Binder Replacements on a DUF4262 Domain Protein: Questions and Answers

A tryptophan on an exposed strand is the landmark of this site: it lies flat in the path of any binder that tries to extend the target's sheet. The target is a DUF4262 domain-containing protein from Micrococcales, and the sequence shown may be only one domain of it. Nothing here has been made or assayed; the structures and the binding effects alike are computed.

Target sequence: MDEVEAVGWLSHLLGMADEHGWALQWVGPGDGELQFCYTAGLYRYDLPELIVFGPCQADAARLLNTLGARMRAGNRYVDGDSIDDVWRHARVMEVLDSREHLVMAHPLARATRPLPALQVIYPDRDGRWPWQPGSRIANVPILGIVPDVG
Starting binder, 70 residues: MTPLVRIYIRRIRGEGPISPRRRRLLRRLAMERLMTFRPRSEEERYRVKVYIEVDGDEYEVEFVIELVDN

This is the structural model for those sequences.
């Protein structure tokens, strides 16, 4: 098959995870969907993967690497937890079907079921979460159960 | 410290619809097609075409894949 070049990103994700503990996969924006970044390889330590929508590449990488390191150091987060000392006030939410967005994390883990994953969500500059009326970031998808509070 | 793989969809071509929902599905399916390949070069940037069929419609999804130090 001469039309499809060998794809480097899976092999490089494997190498990154072997060398650094986990890899980062950045996915650029498309029509109707924000850029996002996720981890691949935290599963090796019985930790949930992490995903965030919106921040630029450098900020997303810093955020996810910081949280990944905290979890490796023993911190544990569950659905709905608040995080106040990483970048800015944020919360995490359980991802219902991690296969939808964390595509490359699954073959890295050889997983056929959805891997545990947490989405990191932060409010807009007015303090509104994506699901709240008037949010400036209403286009951030929520991969878990949307909170029922207005 | 941790290096990052950056992926963009450069282009989708096909006779069927390319709605936002269809685009997300095509991205996921096309990325799944790429999982079994291993690189044969040490390039930092790749263009990869993947062919996907959805509901009888054929699509060509072209990715640009880049290795980035962060």
């Amino acid at each position: 098959m001469d039309e499809v070049e060998a794809v480097g990103w899976l092999s490089h994700l494997l190498g990154m995870a072997d060398e650094h503990g986990w890899a980062l996969q950045w996915v650029g924006p498309g029509d109707g969907e924000l850029q996002f970044c996720y981890t691949a390889g935290l599963y090796r330590y019985d930790l949930p993967e992490l995903i965030v929508f919106g921040p630029c590449q450098a900020d997303a990488a810093r955020l996810l690497n910081t949280l990944g390191a905290r979890m490796r150091a023993g911190n544990r987060y569950v659905d709905g937890d608040s995080i106040d000392d990483v970048w800015r006030h944020a919360r995490v939410m359980e991802v219902l079907d991690s296969r939808e967005h964390l595509v490359m994390a699954h073959p890295l883990a050889r997983a056929t079921r959805p891997l545990p994953a947490l989405q990191v969500i932060y409010p807009d500059r007015d303090g509104r979460w994506p699901w709240q009326p008037g949010s400036r970031i209403a286009n951030v998808p929520i991969l878990g159960i949307v909170p029922d509070v207005g | 410290m941790t290096p990052l793989v950056r992926i963009y969809i450069r282009r989708i071509r096909g006779e069927g619809p390319i709605s936002p929902r269809r685009r997300r599905l095509l991205r996921r399916l096309a990325m799944e097609r790429l999982m079994t390949f291993r690189p044969r070069s040490e390039e930092e940037r790749y263009r990869v075409k993947v062919y996907i069929e959805v509901d009888g419609d054929e699509y060509e999804v072209e990715f640009v894949i880049e290795l980035v130090d962060n």

The tryptophan is the target's Trp26. In the starting model, the binder's strand 1 pairs with the target strand around Leu24, Trp26 and Gly28, while its helix 1 lies over Leu10, Val103 and Met104 and reaches acidic Glu33. The starting binder is the first reference. Each mutant is compared with the reference of the moment, and replaces it only if it is predicted to bind better.

1. Q: Glu32 sits on the binder's helix 1. What happens with Glu32Asp, which keeps the negative charge but shortens the side chain?
A: The mutant is predicted to bind worse, so the reference stays. Glu32 only grazes the target's Val103, and the model finds no reliable placement for the mutant, so there are no new contacts to read. So small a contact does not explain the drop.

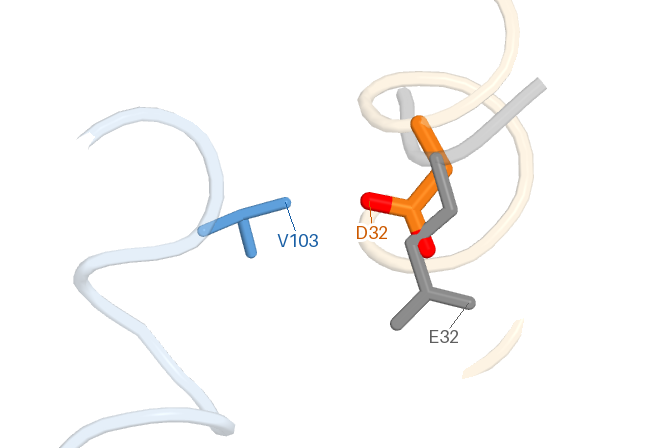
Glu32Asp on the binder's helix 1, old side chain in gray and new one in orange, with the target's Val103 in blue. Each close-up shows one of several predicted models, with close polar atoms joined by dashes; the description keeps to bonds found in a majority of the models.

2. Q: Met31 is also on helix 1. What does Met31Glu do, putting a charge where there was a nonpolar side chain?
A: Predicted affinity stays about level, and the replacement is not carried forward. Met31 packs against the target's Val103 and Met104. Glu31 keeps Val103, gives up Met104 and hydrogen-bonds to the target's Gln25, while the binder's Val5 loses its own backbone hydrogen bond to Gln25. The new polar contact may roughly offset what is lost.

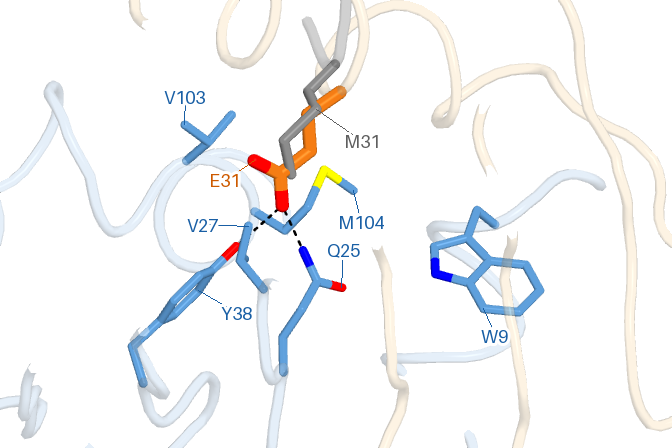
Met31Glu, with the target's Trp9, Gln25, Val27, Tyr38, Val103 and Met104.

3. Q: Lys49 lies on strand 2 of the binder. How does Lys49Tyr fare, trading a charge for an aromatic ring?
A: It is expected to hurt binding, and the reference is unchanged. Lys49 has no steady contact with the target, and the mutant's modelled position is too uncertain to interpret. The cause is therefore not visible at the interface.

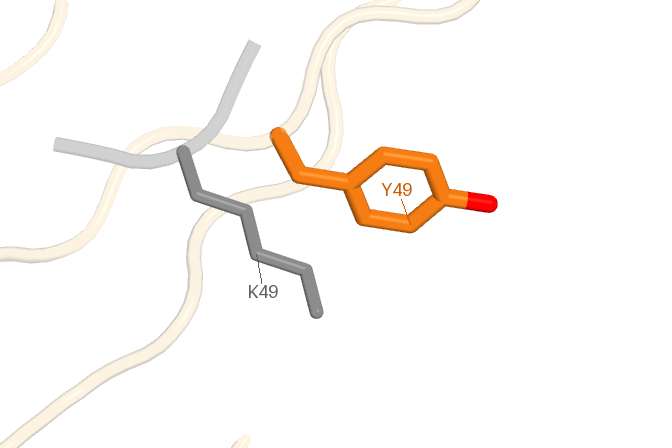
Lys49Tyr on the binder's strand 2, with no target residue close enough to be drawn.

4. Q: Two replacements fall on strand 1 and one in the loop after helix 1. What does Pro3Leu/Arg6Lys/Phe37Gln do?
A: Predicted affinity rises by a wide margin, and this mutant becomes the reference with all three replacements. Pro3 packs on the target's Met16 and His20; Leu3 packs on Met16, Ala17 and Ala23 and pairs through its backbone with Leu24. Lys6 still lies on Trp26 but lacks Arg6's hydrogen bond to Gln57. Phe37 only brushes Ala6 and Val7, whereas Gln37 pairs backbone to backbone with Trp9. Leucine's nonpolar side chain probably suits its new neighbors, but the whole binder also shifts, and the three effects cannot be separated.

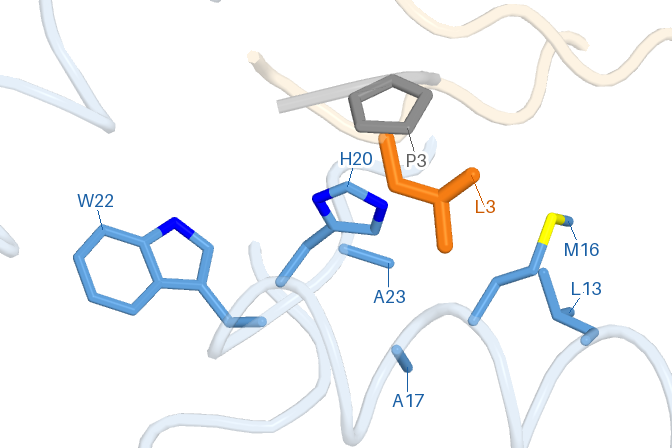
Pro3Leu, with the target's Leu13, Met16, Ala17, His20, Trp22 and Ala23.

5. Q: Leu34 is near the end of helix 1. What does Leu34Tyr change?
A: Very little: the mutant is predicted to bind about as well as the reference, which stays in place. Leu34 packs on the target's Trp9 and pairs with its backbone. Tyr34 keeps the packing but not the backbone pairing. Backbone hydrogen bonds from the binder's Glu44 to Trp9 and Arg45 to His12 also go, while Thr2 gains packing on Asn65. An aromatic ring can still rest against tryptophan, which may be why the loss is not felt.

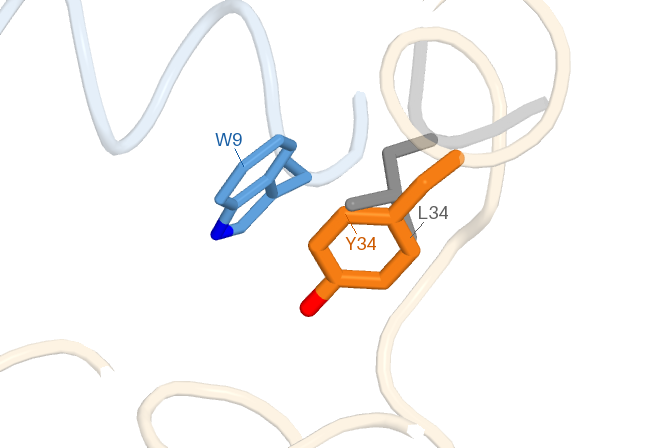
Leu34Tyr, with the target's Trp9.

6. Q: What follows from Leu3Asn/Arg23Gln, one replacement on strand 1 and the other on helix 1, each swapping in a neutral polar side chain?
A: This mutant is expected to bind far worse, and the reference holds. Asn3 keeps the backbone pairing with the target's Leu24 but loses all the packing on Met16, Ala17 and Ala23. Gln23 loses Arg23's salt bridge with Glu33, though it still packs on Gly30 and its side chain hydrogen-bonds to the backbone of Asp31. A polar side chain probably fits poorly among nonpolar neighbors at position 3, but the lost charge pair at 23 could contribute just as well.

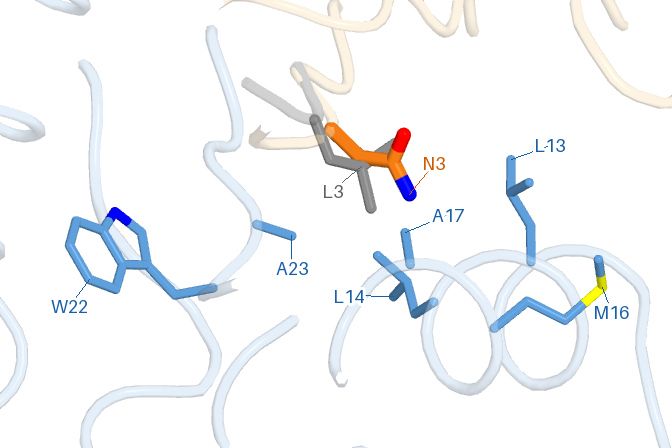
Leu3Asn, with the target's Leu13, Leu14, Met16, Ala17, Trp22 and Ala23.

7. Q: Next come Lys6 on strand 1, Met35 on helix 1 and Arg45 in a loop. What is the effect of Lys6Asn/Met35His/Arg45Asn?
A: Predicted affinity falls steeply, and none of the three is kept. Asn6 stays on the target's Trp26 and adds packing and a hydrogen bond with Gln57; His35 stays on Leu10 and adds Met104 and Pro107. Asn45, however, loses every steady contact Arg45 had with His12. The binder also shifts, and Leu3 comes away from Ala17 and Ala23. The losses fit the result better than the local gains do, but no single replacement can be blamed.

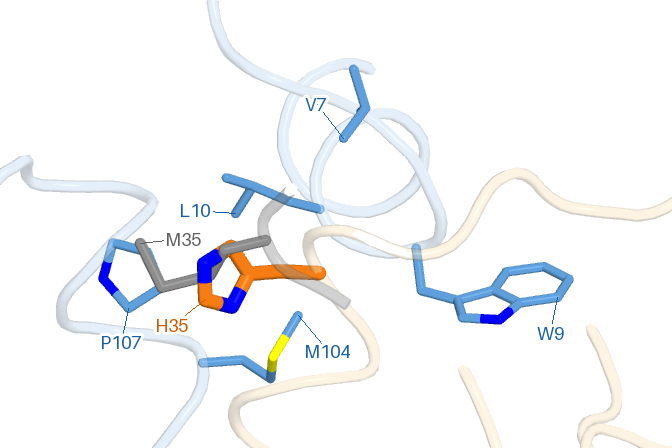
Met35His, with the old binder laid onto the new pose and the target's Val7, Trp9, Leu10, Met104 and Pro107.

8. Q: Asn70 is the binder's last residue, in a loose tail. Does Asn70Gln, one carbon longer, matter?
A: Not noticeably; predicted affinity is about the same, and the reference keeps Asn70. Asn70 skims the target's Asn65, and Gln70 skims Ala58, Ala61 and Arg62 instead. Contact is marginal either way, which probably explains the flat result.

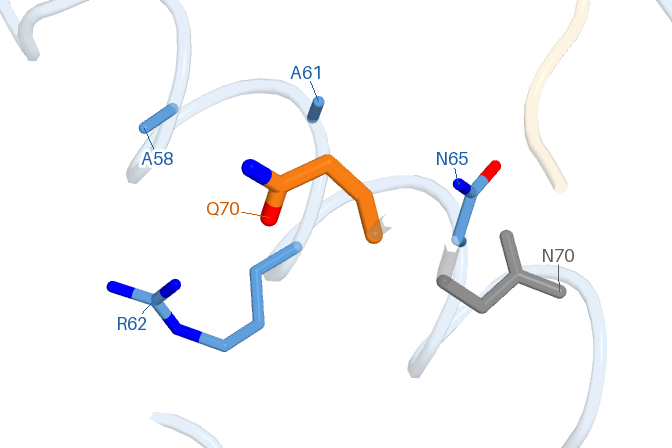
Asn70Gln, with the target's Ala58, Ala61, Arg62 and Asn65.

9. Q: Back on helix 1, what does Met35Leu do by itself, exchanging one nonpolar side chain for another?
A: The mutant holds about level with the reference, which keeps Met35. Met35 packs on the target's Leu10; Leu35 does the same and adds Pro107. The likeness of the two side chains is a reasonable explanation for so little change.

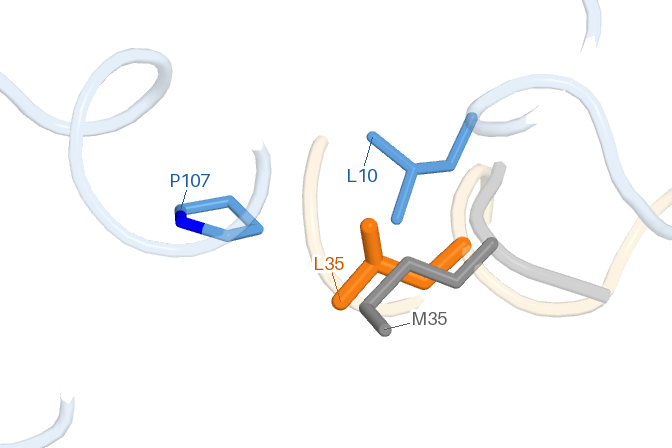
Met35Leu, with the target's Leu10 and Pro107.

10. Q: What about Met1His/Ile65Tyr/Asn70Tyr, which touches both ends of the chain and strand 3?
A: Binding is predicted to be about unchanged, and the reference stays. His1 grazes the target's His20 just as Met1 does. Ile65 packs on Trp9, Leu13 and Met16, and Tyr65 keeps the first two. Tyr70 packs on Ala58, Ala61 and Arg62, where Asn70 hardly reached Asn65. Elsewhere the binder's Glu44, Arg45 and Phe63 each lose a contact, so gains and losses may cancel.

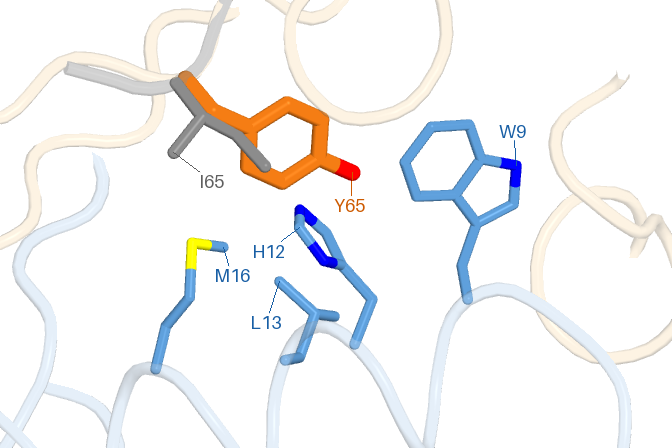
Ile65Tyr, with the target's Trp9, His12, Leu13 and Met16.

11. Q: Ile7 sits on strand 1, beside the target's exposed strand. What does Ile7Met do, with an unbranched side chain in place of a branched one?
A: It is expected to help, and Met7 enters the reference. The backbone pairing with the target's Trp26 and Gly28 is kept, while the side chain moves its packing from Gln25 to Val27. Nonpolar methionine probably suits valine better than polar glutamine. Neighbors adjust too: the binder's Tyr8 gains Trp26 and Ile18 gains Asp31, while Arg24 loses a salt bridge with Glu100. As the only replacement here, Ile7Met accounts for the whole predicted gain.

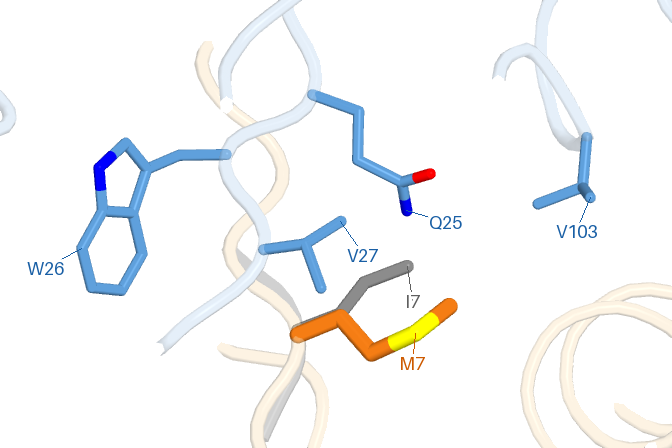
Ile7Met, with the target's Gln25, Trp26, Val27 and Val103.

12. Q: Arg38 is in the loop after helix 1. What does Arg38His bring?
A: No clear change in predicted affinity, so Arg38 remains in the reference. Arginine and histidine alike only skim the target's Val7, Gly8 and Trp9. With so little contact to alter, a flat result is unsurprising.

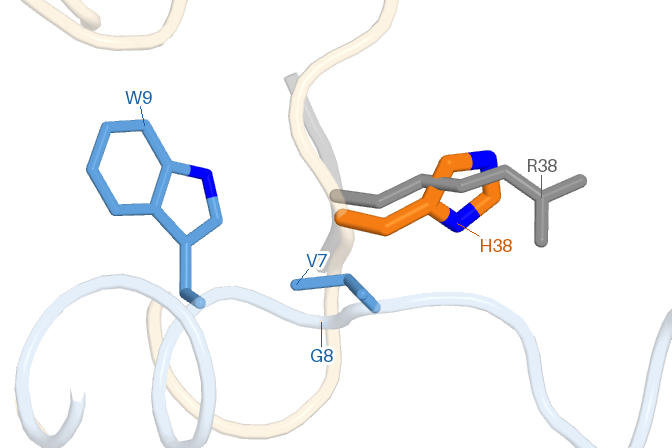
Arg38His, with the target's Val7, Gly8 and Trp9.

13. Q: Met35Leu returns, now on a reference that contains Met7, and together with a replacement on strand 2. How does Met35Leu/Tyr46Arg do?
A: The mutant is predicted to bind better and becomes the reference, carrying both replacements. Met35 packs on the target's Leu10, Leu13 and Leu108; Leu35 packs on Trp9, Leu10 and Pro107. Neither Tyr46 nor Arg46 has a steady target contact. Leu35 fits a nonpolar patch, but the same replacement alone was about neutral on the earlier reference, so the source of the gain stays open.

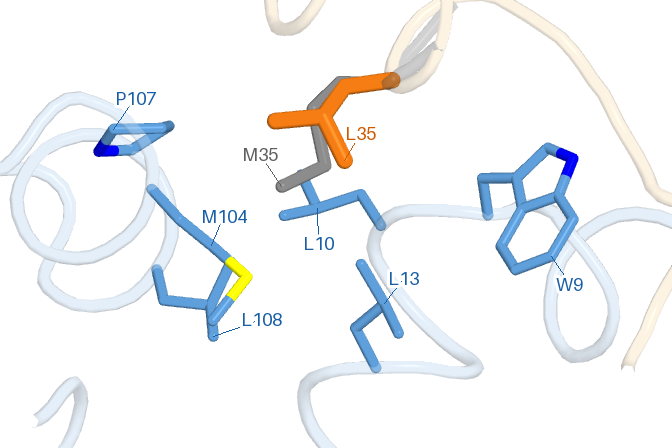
Met35Leu, with the target's Trp9, Leu10, Leu13, Met104, Pro107 and Leu108.

14. Q: What does Lys6Phe/Met7Phe do, placing two aromatic rings side by side on strand 1?
A: Predicted affinity drops severely, and the reference keeps Lys6 and Met7. Phe6 still packs on the target's Trp26 and Gln57. Phe7 packs on Gln25 and Val27 but keeps backbone pairing only with Trp26, losing Gly28. Thr2 also loses Trp22 and Asn65. Bulky rings may disturb the strand's fit, though the pair does not show which one matters more.

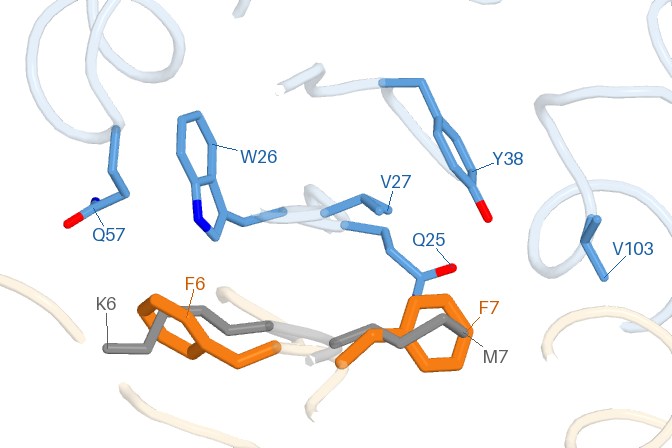
Lys6Phe/Met7Phe, with the target's Gln25, Trp26, Val27, Tyr38, Gln57 and Val103.

15. Q: Arg27 is on helix 1, near the target's acidic loop. What does Arg27Leu do when it removes the charge?
A: The mutant is predicted to bind about as well, and Arg27 stays in the reference. Leu27 keeps the packing on the target's Val27, Phe36 and Val103 but loses the salt bridge with Glu33. Arg23 loses one with Asp31, while Arg24 gains one with Glu100. The retained nonpolar packing may be enough to hold binding level.

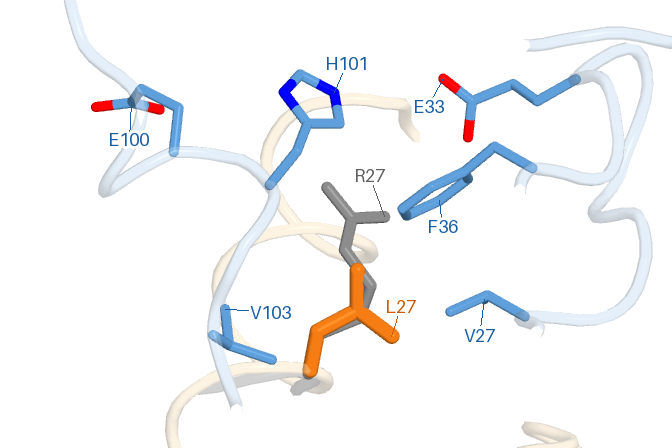
Arg27Leu, with the target's Val27, Glu33, Phe36, Glu100, His101 and Val103.

16. Q: What is the result of Met1Lys/Leu35Ala, which adds a charge at the chain's start and trims a side chain on helix 1?
A: Predicted affinity falls, and the reference is unchanged. Lys1 keeps Met1's backbone hydrogen bond to the target's His20. Ala35 barely reaches Leu10, where Leu35 packs on Trp9, Leu10 and Pro107. The lost nonpolar contact is the likelier cause, although the added charge is not ruled out.

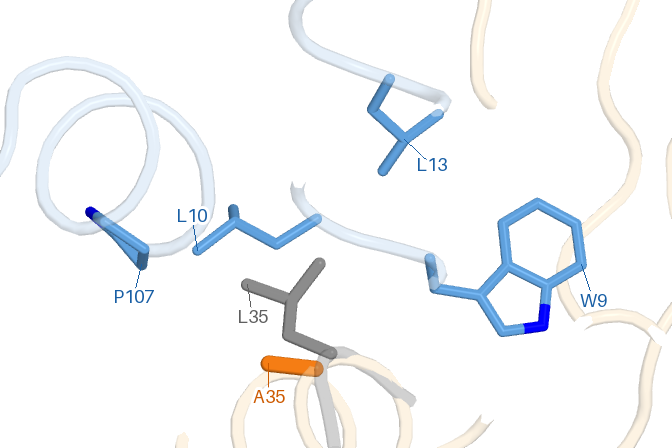
Leu35Ala, with the target's Trp9, Leu10, Leu13 and Pro107.

17. Q: And Leu35Tyr/Glu66Gln/Asn70Ser, which enlarges position 35 and alters strand 3 and the tail?
A: It is expected to hurt, and the reference stands. Tyr35 packs on the target's Leu10, Pro107 and Leu108, and its side chain hydrogen-bonds to the backbone of Met104, but it loses Trp9. Gln66 no longer grazes Gln57, and Ser70 skims Asn65 as Asn70 did. The larger, more polar side chain may fit this patch less well, but the three replacements are not separated.

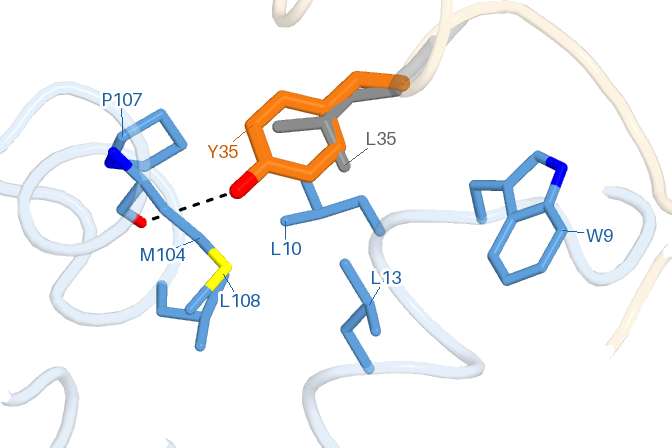
Leu35Tyr, with the target's Trp9, Leu10, Leu13, Met104, Pro107 and Leu108.

Q: Which design is the overall best?
A: It is the mutant from question 13, which carries Pro3Leu, Arg6Lys, Ile7Met, Met35Leu, Phe37Gln and Tyr46Arg. It is predicted to bind far better than the starting binder.

Final binder: MTLLVKMYIRRIRGEGPISPRRRRLLRRLAMERLLTQRPRSEEERRRVKVYIEVDGDEYEVEFVIELVDN

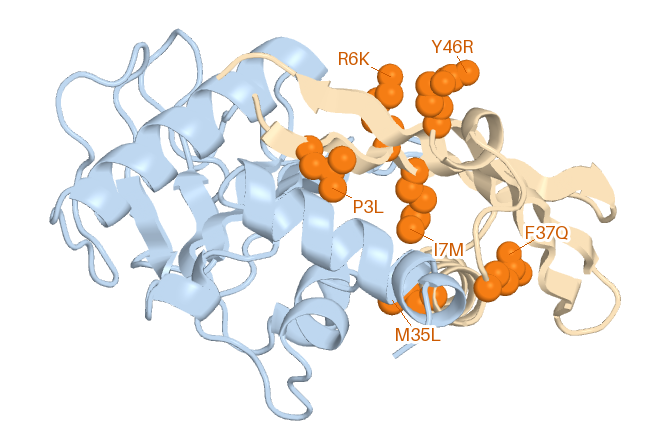
The whole final complex, target in pale blue and binder in pale orange, with the side chains that differ from the start as orange spheres.

Q: What does this target want from a binder?
A: The predictions favor a strand that pairs with the target's edge at Leu24, Trp26 and Gly28, backed by a helix over its nonpolar patch. At binder position 7, methionine is the best supported choice: it improved on isoleucine by itself, while phenylalanine appeared only in a poor double mutant. Position 3 seems to want a nonpolar side chain such as leucine against Met16 and Ala23, and asparagine looks unwise, though both were tried only in company. Position 6 does well with lysine lying on Trp26; asparagine and phenylalanine each came with large predicted losses, but never alone.

On the helix, position 35 favors a mid-sized nonpolar side chain, leucine or methionine, facing Leu10 and Pro107. Alanine, tyrosine and histidine all came in mutants predicted to be worse, always alongside other replacements. Basic residues at 23 and 27 match the acidic Asp31 and Glu33, yet leucine at 27 cost nothing, so that charge looks optional; the value of Arg23 is unsettled, as is that of Arg45 near His12. Positions 31, 34, 38 and 70 tolerated the single replacements tried there. Glu32 and Lys49 are best left alone, even though their contacts do not show why.